User: What is the target, and how does the starting design sit on it?
Target, glutathione S-transferase from Ananas comosus: MAVTKEELDTSGEGDVKIGICLSDVDSAMKMFWAVNGPVILPSDPYDRAQARFWAKYVDDKIPTPLRVVIGLLPGNKEDAIQEMKTTLQQLESAFTKCSKGKAFFGGDTIGYLDMALGCFLSWFKAVEMMNTGVNILDEAKTPLLAEWANRFYSDDAVKEVMPEPDVLVEHVKKNVVQAKEN
Starting design, a 64-residue minibinder: DIIEIFEEKQKTMDPEELYIEAKKMYKKFLDGEFFDGDEDPNEGFYKLNILIAFLLYFKSPIKQ

A model of the two together, with the target as the first chain:
Amino acid sequence: MAVTKEELDTSGEGDVKIGICLSDVDSAMKMFWAVNGPVILPSDPYDRAQARFWAKYVDDKIPTPLRVVIGLLPGNKEDAIQEMKTTLQQLESAFTKCSKGKAFFGGDTIGYLDMALGCFLSWFKAVEMMNTGVNILDEAKTPLLAEWANRFYSDDAVKEVMPEPDVLVEHVKKNVVQAKEN
Amino acid sequence: DIIEIFEEKQKTMDPEELYIEAKKMYKKFLDGEFFDGDEDPNEGFYKLNILIAFLLYFKSPIKQ
Repeated sequence: MAVTKEELDTSGEGDVKIGICLSDVDSAMKMFWAVNGPVILPSDPYDRAQARFWAKYVDDKIPTPLRVVIGLLPGNKEDAIQEMKTTLQQLESAFTKCSKGKAFFGGDTIGYLDMALGCFLSWFKAVEMMNTGVNILDEAKTPLLAEWANRFYSDDAVKEVMPEPDVLVEHVKKNVVQAKEN
Repeated sequence: DIIEIFEEKQKTMDPEELYIEAKKMYKKFLDGEFFDGDEDPNEGFYKLNILIAFLLYFKSPIKQ
């Protein structure tokens, strides 16, 4: 078979077979942002580049260890938990610089990076519920992100959208754990 | 492909309509209707995360 590429032509890297979804919450948001979506990226070019960098960093660093922890990928669960926590410590530092003392990564209002990271918050809580004694957003290590997460969840639009963590727990049990344990 | 589906829909739908469409797919997905038989759970994981991001994005649009 002389197939040179996976099923889709890709402009990125990684596994093209499911790569349109694998690392690309950022890509989905870029697509809609470019077509007269709301202005959710900073107007300053440097700040905009920072937001894009960190959003890609989240997509590169969170989904893979998260899949290990919930049983979708083989791997050491404890190492994957630590990888997510280490990633969040880097984002704690980024929050200080990107927020410039304001409530969100995007400043006074929820912006691009807030959404890119925030969409995983219910997963973090689900992981903590499924793994007694595990804290993904560790208030001792990432107090600014812990406070930020509370503010993010308090937003009326976010409350309407974000899945309850127990719904995600049931999704994992139904579609991952129960399928595998027998 | 969720991204391609919504890329096409956005040609004729405003953010409120896109939100409604994404919400329908999201609810069906959480209810397990996306898993026709033995669908790969890794695909489901990414579809779910993309739908959450779409809902946040479409719900957030500036009403300007």

Model: All structures and outcomes here come from computation, not experiment. The binder's third helix lies along a largely hydrophobic surface. Its Phe45 and Leu56 nestle among nonpolar side chains, while its Asn42, Tyr46 and Asn49 make hydrogen bonds. The first helix rests against the target's Met31 and Phe32, and the second against Val167 and His171. Each round is compared with the reference, the best design so far.

User: Does binding survive E7S with Y19F intact?

Model: No, it is predicted to weaken sharply. In the first helix, Glu7 rests on the target's Met31; in the second, Tyr19 grazes the target's Glu160 and Val161. Neither replacement keeps a steady contact, and the binder shifts. Either substitution could be responsible.

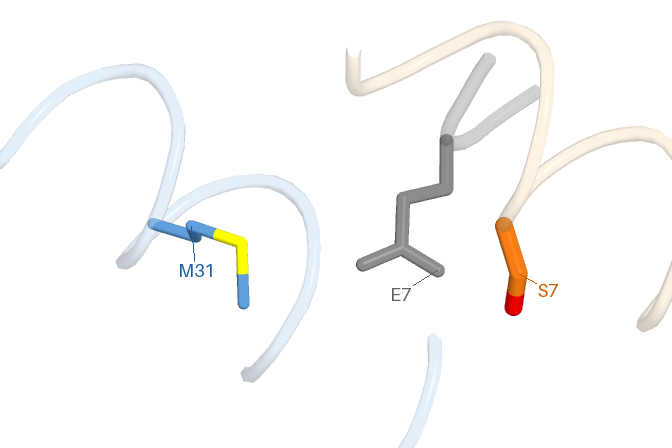
E7S beside the target's Met31, with the old side chain gray, the new one orange and target residues blue. Each close-up shows one of several predicted models, with close polar atoms joined by dashes; some don't hold up in repeat predictions, and the text doesn't count them.

User: Which direction does affinity move with F35E and N42F?

Model: Steeply downward in the prediction, with no reliable pose. Phe35, in a binder loop, lies against the target's His171 and Asn175. Asn42, in the third helix, hydrogen-bonds to the target's Arg67 and Leu72 backbone. Glutamate swaps a ring for a charge, and phenylalanine cannot form those bonds, so both are plausible causes.

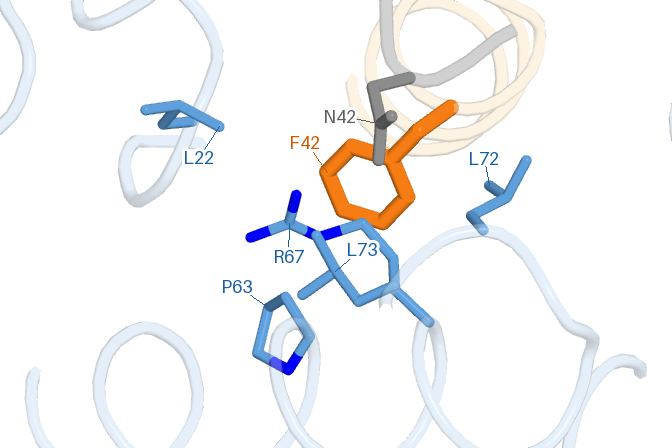
N42F overlaid on the reference pose, near the target's Arg67, Leu72 and Leu73.

User: Up, down or flat: how does Q10R with Y19F affect binding?

Model: Far down, as modelled, and the binder's placement is uncertain. Its first-helix Gln10 lies on the target's Phe32 and Val35, a nonpolar patch that may suit arginine poorly. But Y19F appears in this loss and an earlier one, so it could equally be the cause.

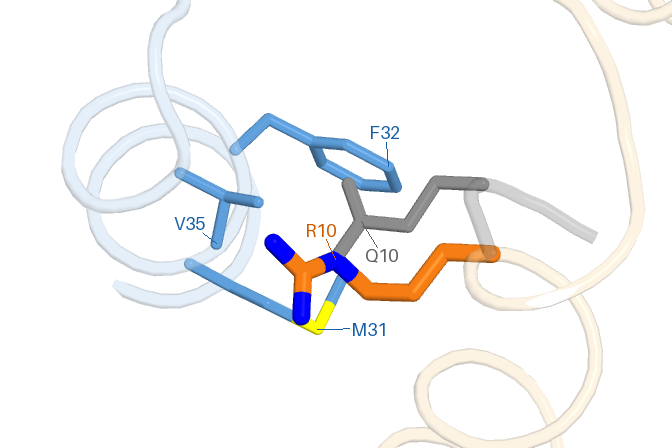
Q10R overlaid on the reference pose, beside the target's Met31, Phe32 and Val35.

User: Imagine a version differing from the reference only by N42Q and I52L. How would its affinity compare?

Model: Much lower predicted affinity, without a dependable pose. Glutamine keeps Asn42's amide but holds it farther out, perhaps misaligning the hydrogen bonds. Leucine changes the branching where the third helix's Ile52 meets the target's Cys119 and Pro163. Their effects cannot be separated.

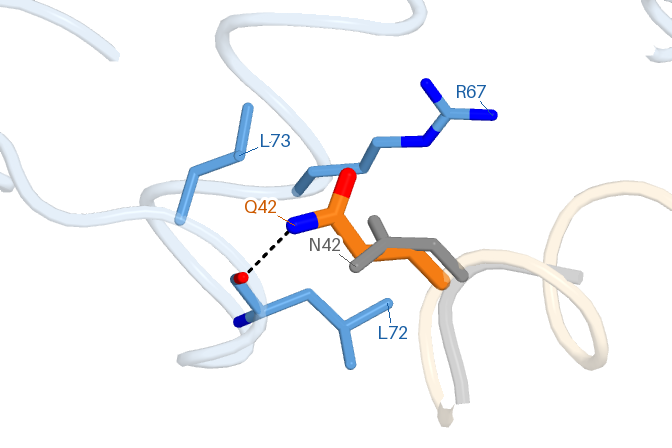
N42Q near the target's Arg67, Leu72 and Leu73.

User: If the E7V variant were built, would it beat the reference?

Model: Probably not; it is expected to fall far short. Val7 loses glutamate's contact with the target's Met31 and only brushes Ser27. The binder shifts, giving up contacts with the target's Ala28, Val25 and Pro63. Serine also loses Met31, so reach may matter here.

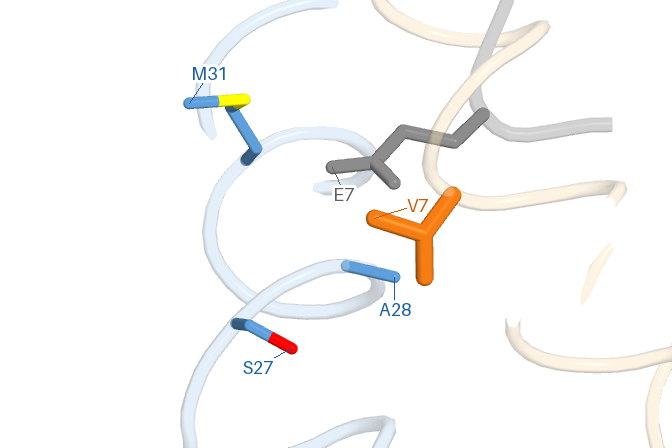
E7V beside the target's Ser27, Ala28 and Met31.

User: Suppose N49Y is introduced. What happens to binding?

Model: Predicted binding decreases greatly, and no convincing pose emerges. Midway along the third helix, Asn49 sits against the target's Phe120 and hydrogen-bonds to Trp123. Tyrosine probably cannot fit its ring there or reproduce that bond.

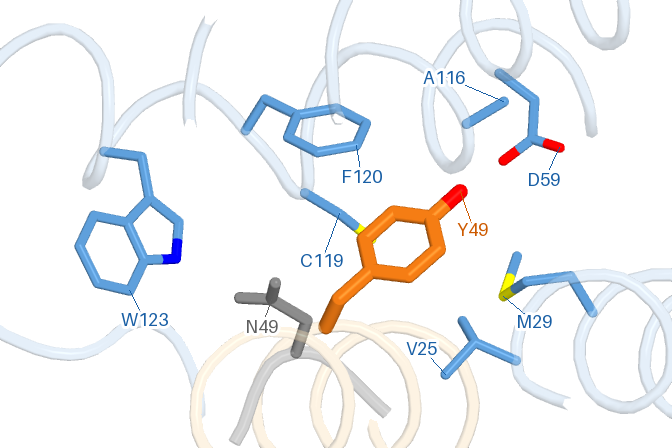
N49Y among target residues including Cys119, Phe120 and Trp123.

User: Does binding come through Y46F and I52Y intact?

Model: No, the modelled binding is far weaker and the pose unreliable. The third helix's Tyr46 touches the target's Cys21, Pro63 and Arg67, and hydrogen-bonds to that arginine. Phenylalanine lacks the hydroxyl likely needed for this, while tyrosine at 52 may crowd the target's Cys119 and Pro163. Either could explain the loss.

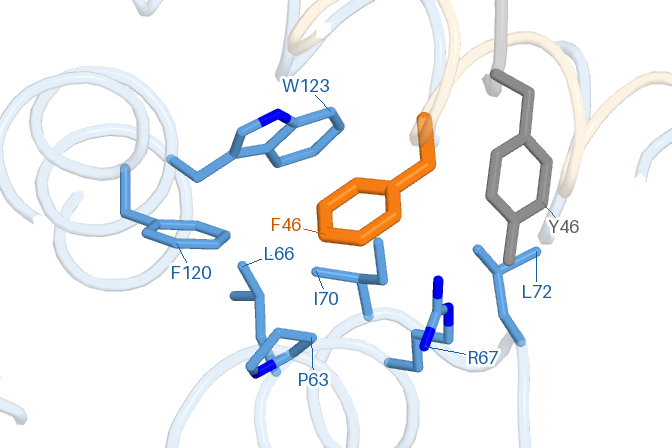
Y46F near the target's Pro63, Arg67 and Trp123.

User: Which way does affinity go with N49G and I62S?

Model: Sharply downward by prediction, with no trustworthy placement. Glycine removes Asn49's side chain and can destabilize a helix. Serine shrinks Ile62, which leans on the target's Pro38 from the binder's tail. With tyrosine also losing at 49, asparagine's particular fit may matter, though I62S clouds that reading.

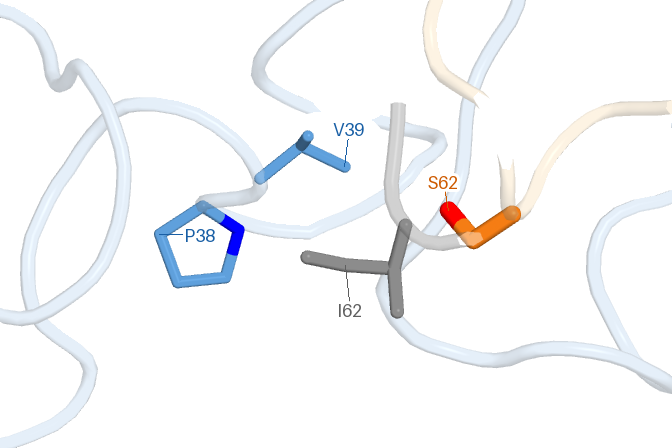
I62S beside the target's Pro38 and Val39.

User: Up, down or flat for L55M?

Model: Up, in the prediction. At this third-helix position, leucine and methionine both rest on the target's Val161. The flexible methionine may settle better against it, but the unchanged contact does not explain the gain. This variant becomes the reference.

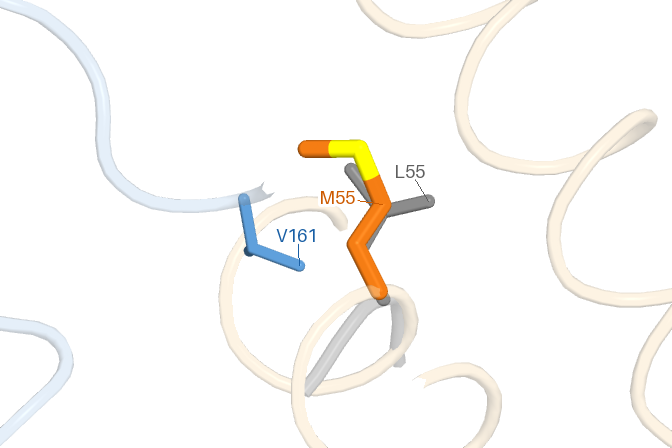
L55M against the target's Val161.

User: Picture that reference with only N42L added. How does its affinity compare?

Model: It is predicted to be much lower. Leu42 touches the target's Arg67 and Leu73 but cannot make asparagine's hydrogen bonds, and the binder's Tyr46 also loses its bond to Arg67. Together with the phenylalanine and glutamine variants, this suggests the site needs a polar group at just the right distance.

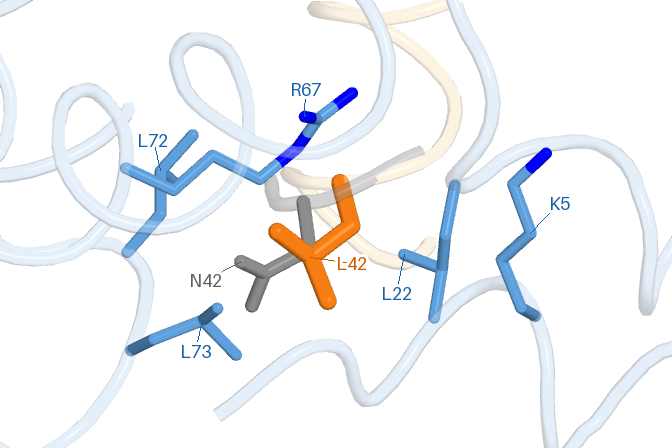
N42L near the target's Arg67, Leu72 and Leu73.

User: Would a variant with K47L and I50F outdo the reference?

Model: Probably not; its computed binding is far poorer. Both sit in the third helix. Leu47 reaches the target's Leu22, where lysine has no steady partner, and Phe50 meets the target's Met29 instead of isoleucine's current partner, Ala28. The pose shifts, so the added hydrophobic bulk may displace the helix rather than fill a gap.

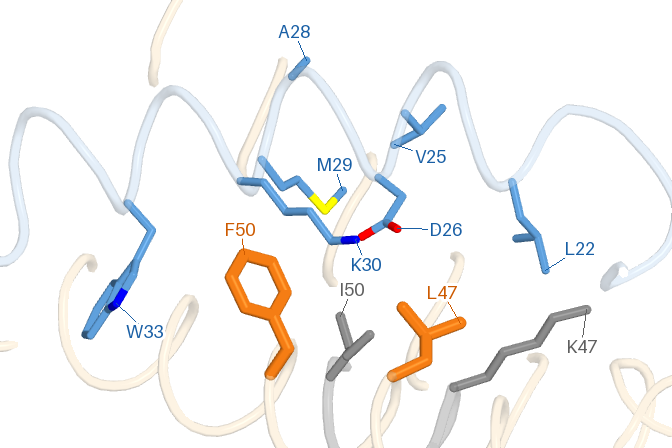
I50F and K47L near the target's Leu22, Ala28 and Met29.

User: What happens to binding if I3V and G44V go in?

Model: Binding is predicted to increase. In the first helix, Val3 keeps isoleucine's contact with the target's Ala28 and adds Met31. In the third, Val44 skims the target's His171, where glycine has no steady contact, and the backbone of the binder's Leu30 gains a hydrogen bond to that histidine. Neither substitution can take sole credit, and both carry forward.

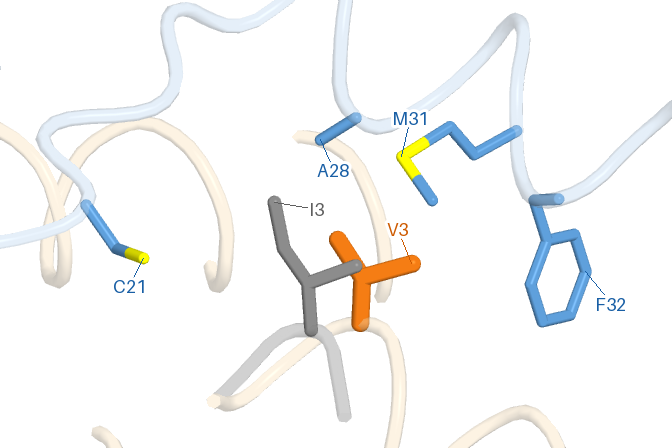
I3V beside the target's Ala28, Met31 and Phe32.

User: Does binding survive L48N?

Model: No, it weakens greatly in the model, leaving the pose in doubt. The third helix's Leu48 lies against the target's His171 in the reference, and against Trp123 in the starting design. A polar amide is probably a poor replacement for leucine beside these rings.

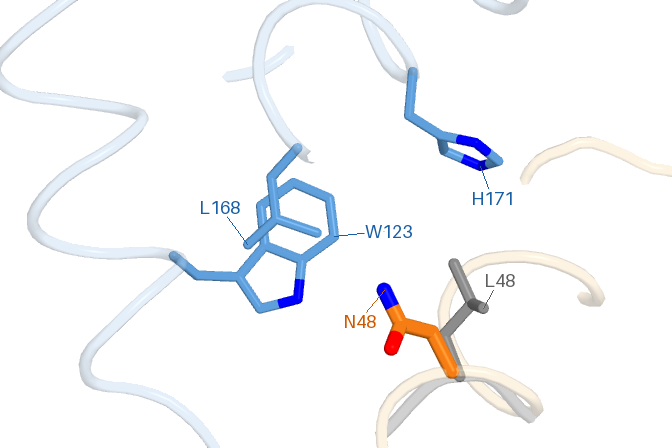
L48N near the target's Trp123, Leu168 and His171.

User: Where does affinity move with D1S and P61E?

Model: Upward, as computed. At the binder's tip, Asp1 grazes the target's Ser23, while Ser1 has no steady partner. At the end of the third helix, Pro61 brushes the target's Asp155 and Ala157, whereas Glu61 brushes Val39. Such faint contacts do not account for the gain. Both substitutions join the reference.

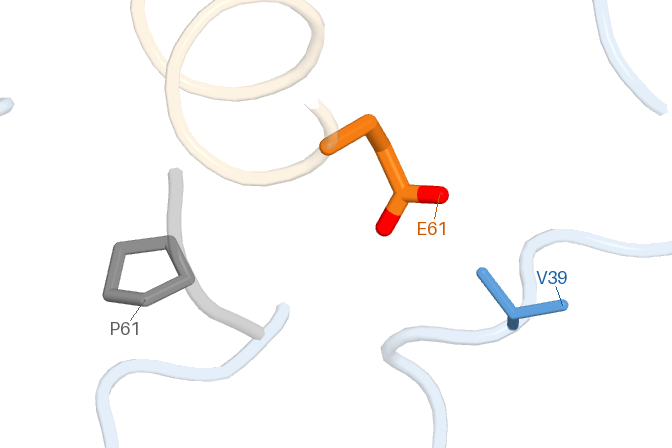
P61E near the target's Val39, with the previous binder overlaid on the new pose.

User: Up, down or flat with F29L and K59V?

Model: Flat, by prediction. In the second helix, Leu29 skims the target's His171 just as phenylalanine does. In the third, Val59 keeps lysine's contacts with the target's Ala157 and Val161 but loses the salt bridge to Glu160. That bridge may be dispensable, or other changes may offset it. The reference stays.

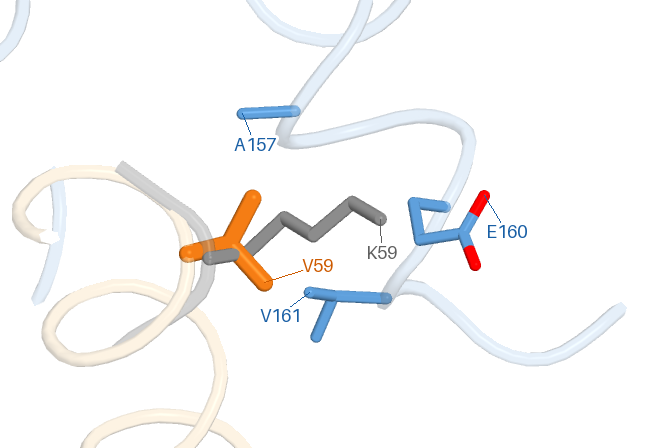
K59V beside the target's Ala157, Glu160 and Val161.

User: Imagine the reference changed only by E7Q and Y26G. How would affinity compare?

Model: Far lower is the expectation, with no credible pose. Glu7 now lies on the target's Phe32, and glutamine keeps its length but not its charge. Glycine strips the second helix of Tyr26, which only grazes the target's Pro163 and Leu168 but may support the binder's fold. The cause remains open.

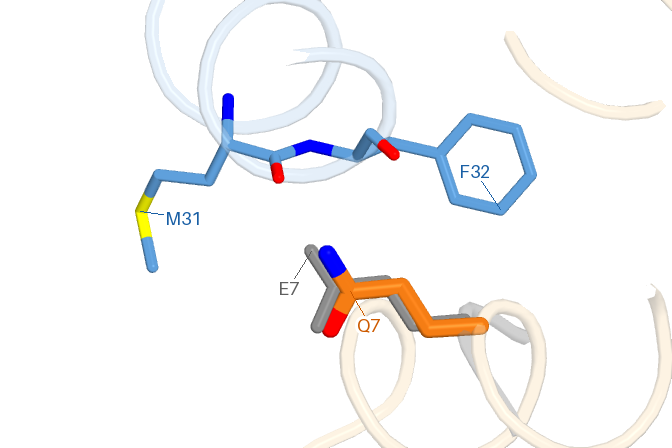
E7Q overlaid on the reference pose, beside the target's Met31 and Phe32.

User: Which design comes out best overall?

Model: The one carrying D1S, I3V, G44V, L55M and P61E. It is predicted to bind far better than the start, with a confidently modelled interface.
Final sequence: SIVEIFEEKQKTMDPEELYIEAKKMYKKFLDGEFFDGDEDPNEVFYKLNILIAFMLYFKSEIKQ

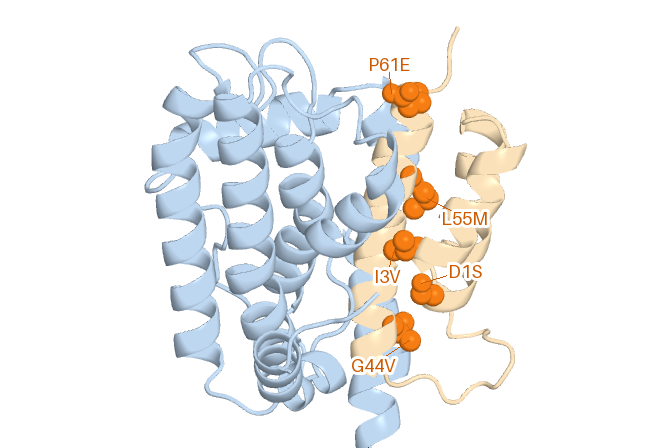
The final complex, with the target pale blue, the binder pale orange and side chains that differ from the start as orange spheres.

User: So what does this target want from a binder?

Model: The predictions favor a helix with hydrophobic anchors and precisely placed polar groups. The binder's Phe45 sits among the target's Leu66, Ile70 and Trp123, its Leu56 among Met115, Phe152 and Met162, and its Phe54 and Phe58 against Phe32, though none of these anchors is varied here. The polar links run from the binder's Asn42 to Arg67 and the Leu72 backbone, from its Tyr46 to Arg67, and from its Asn49 to Trp123.

Single substitutions support asparagine at binder positions 42 and 49, leucine at 48, methionine at 55 and glutamate at 7. Valines at 3 and 44, and Ser1 with Glu61, are favored only as pairs. The predictions disfavor trading hydrogen bonds for hydrophobic contact at 42, a bulky ring at 49, a polar amide at 48 and a short side chain at 7. Less certainly, they also argue against extra bulk at 50 and 52.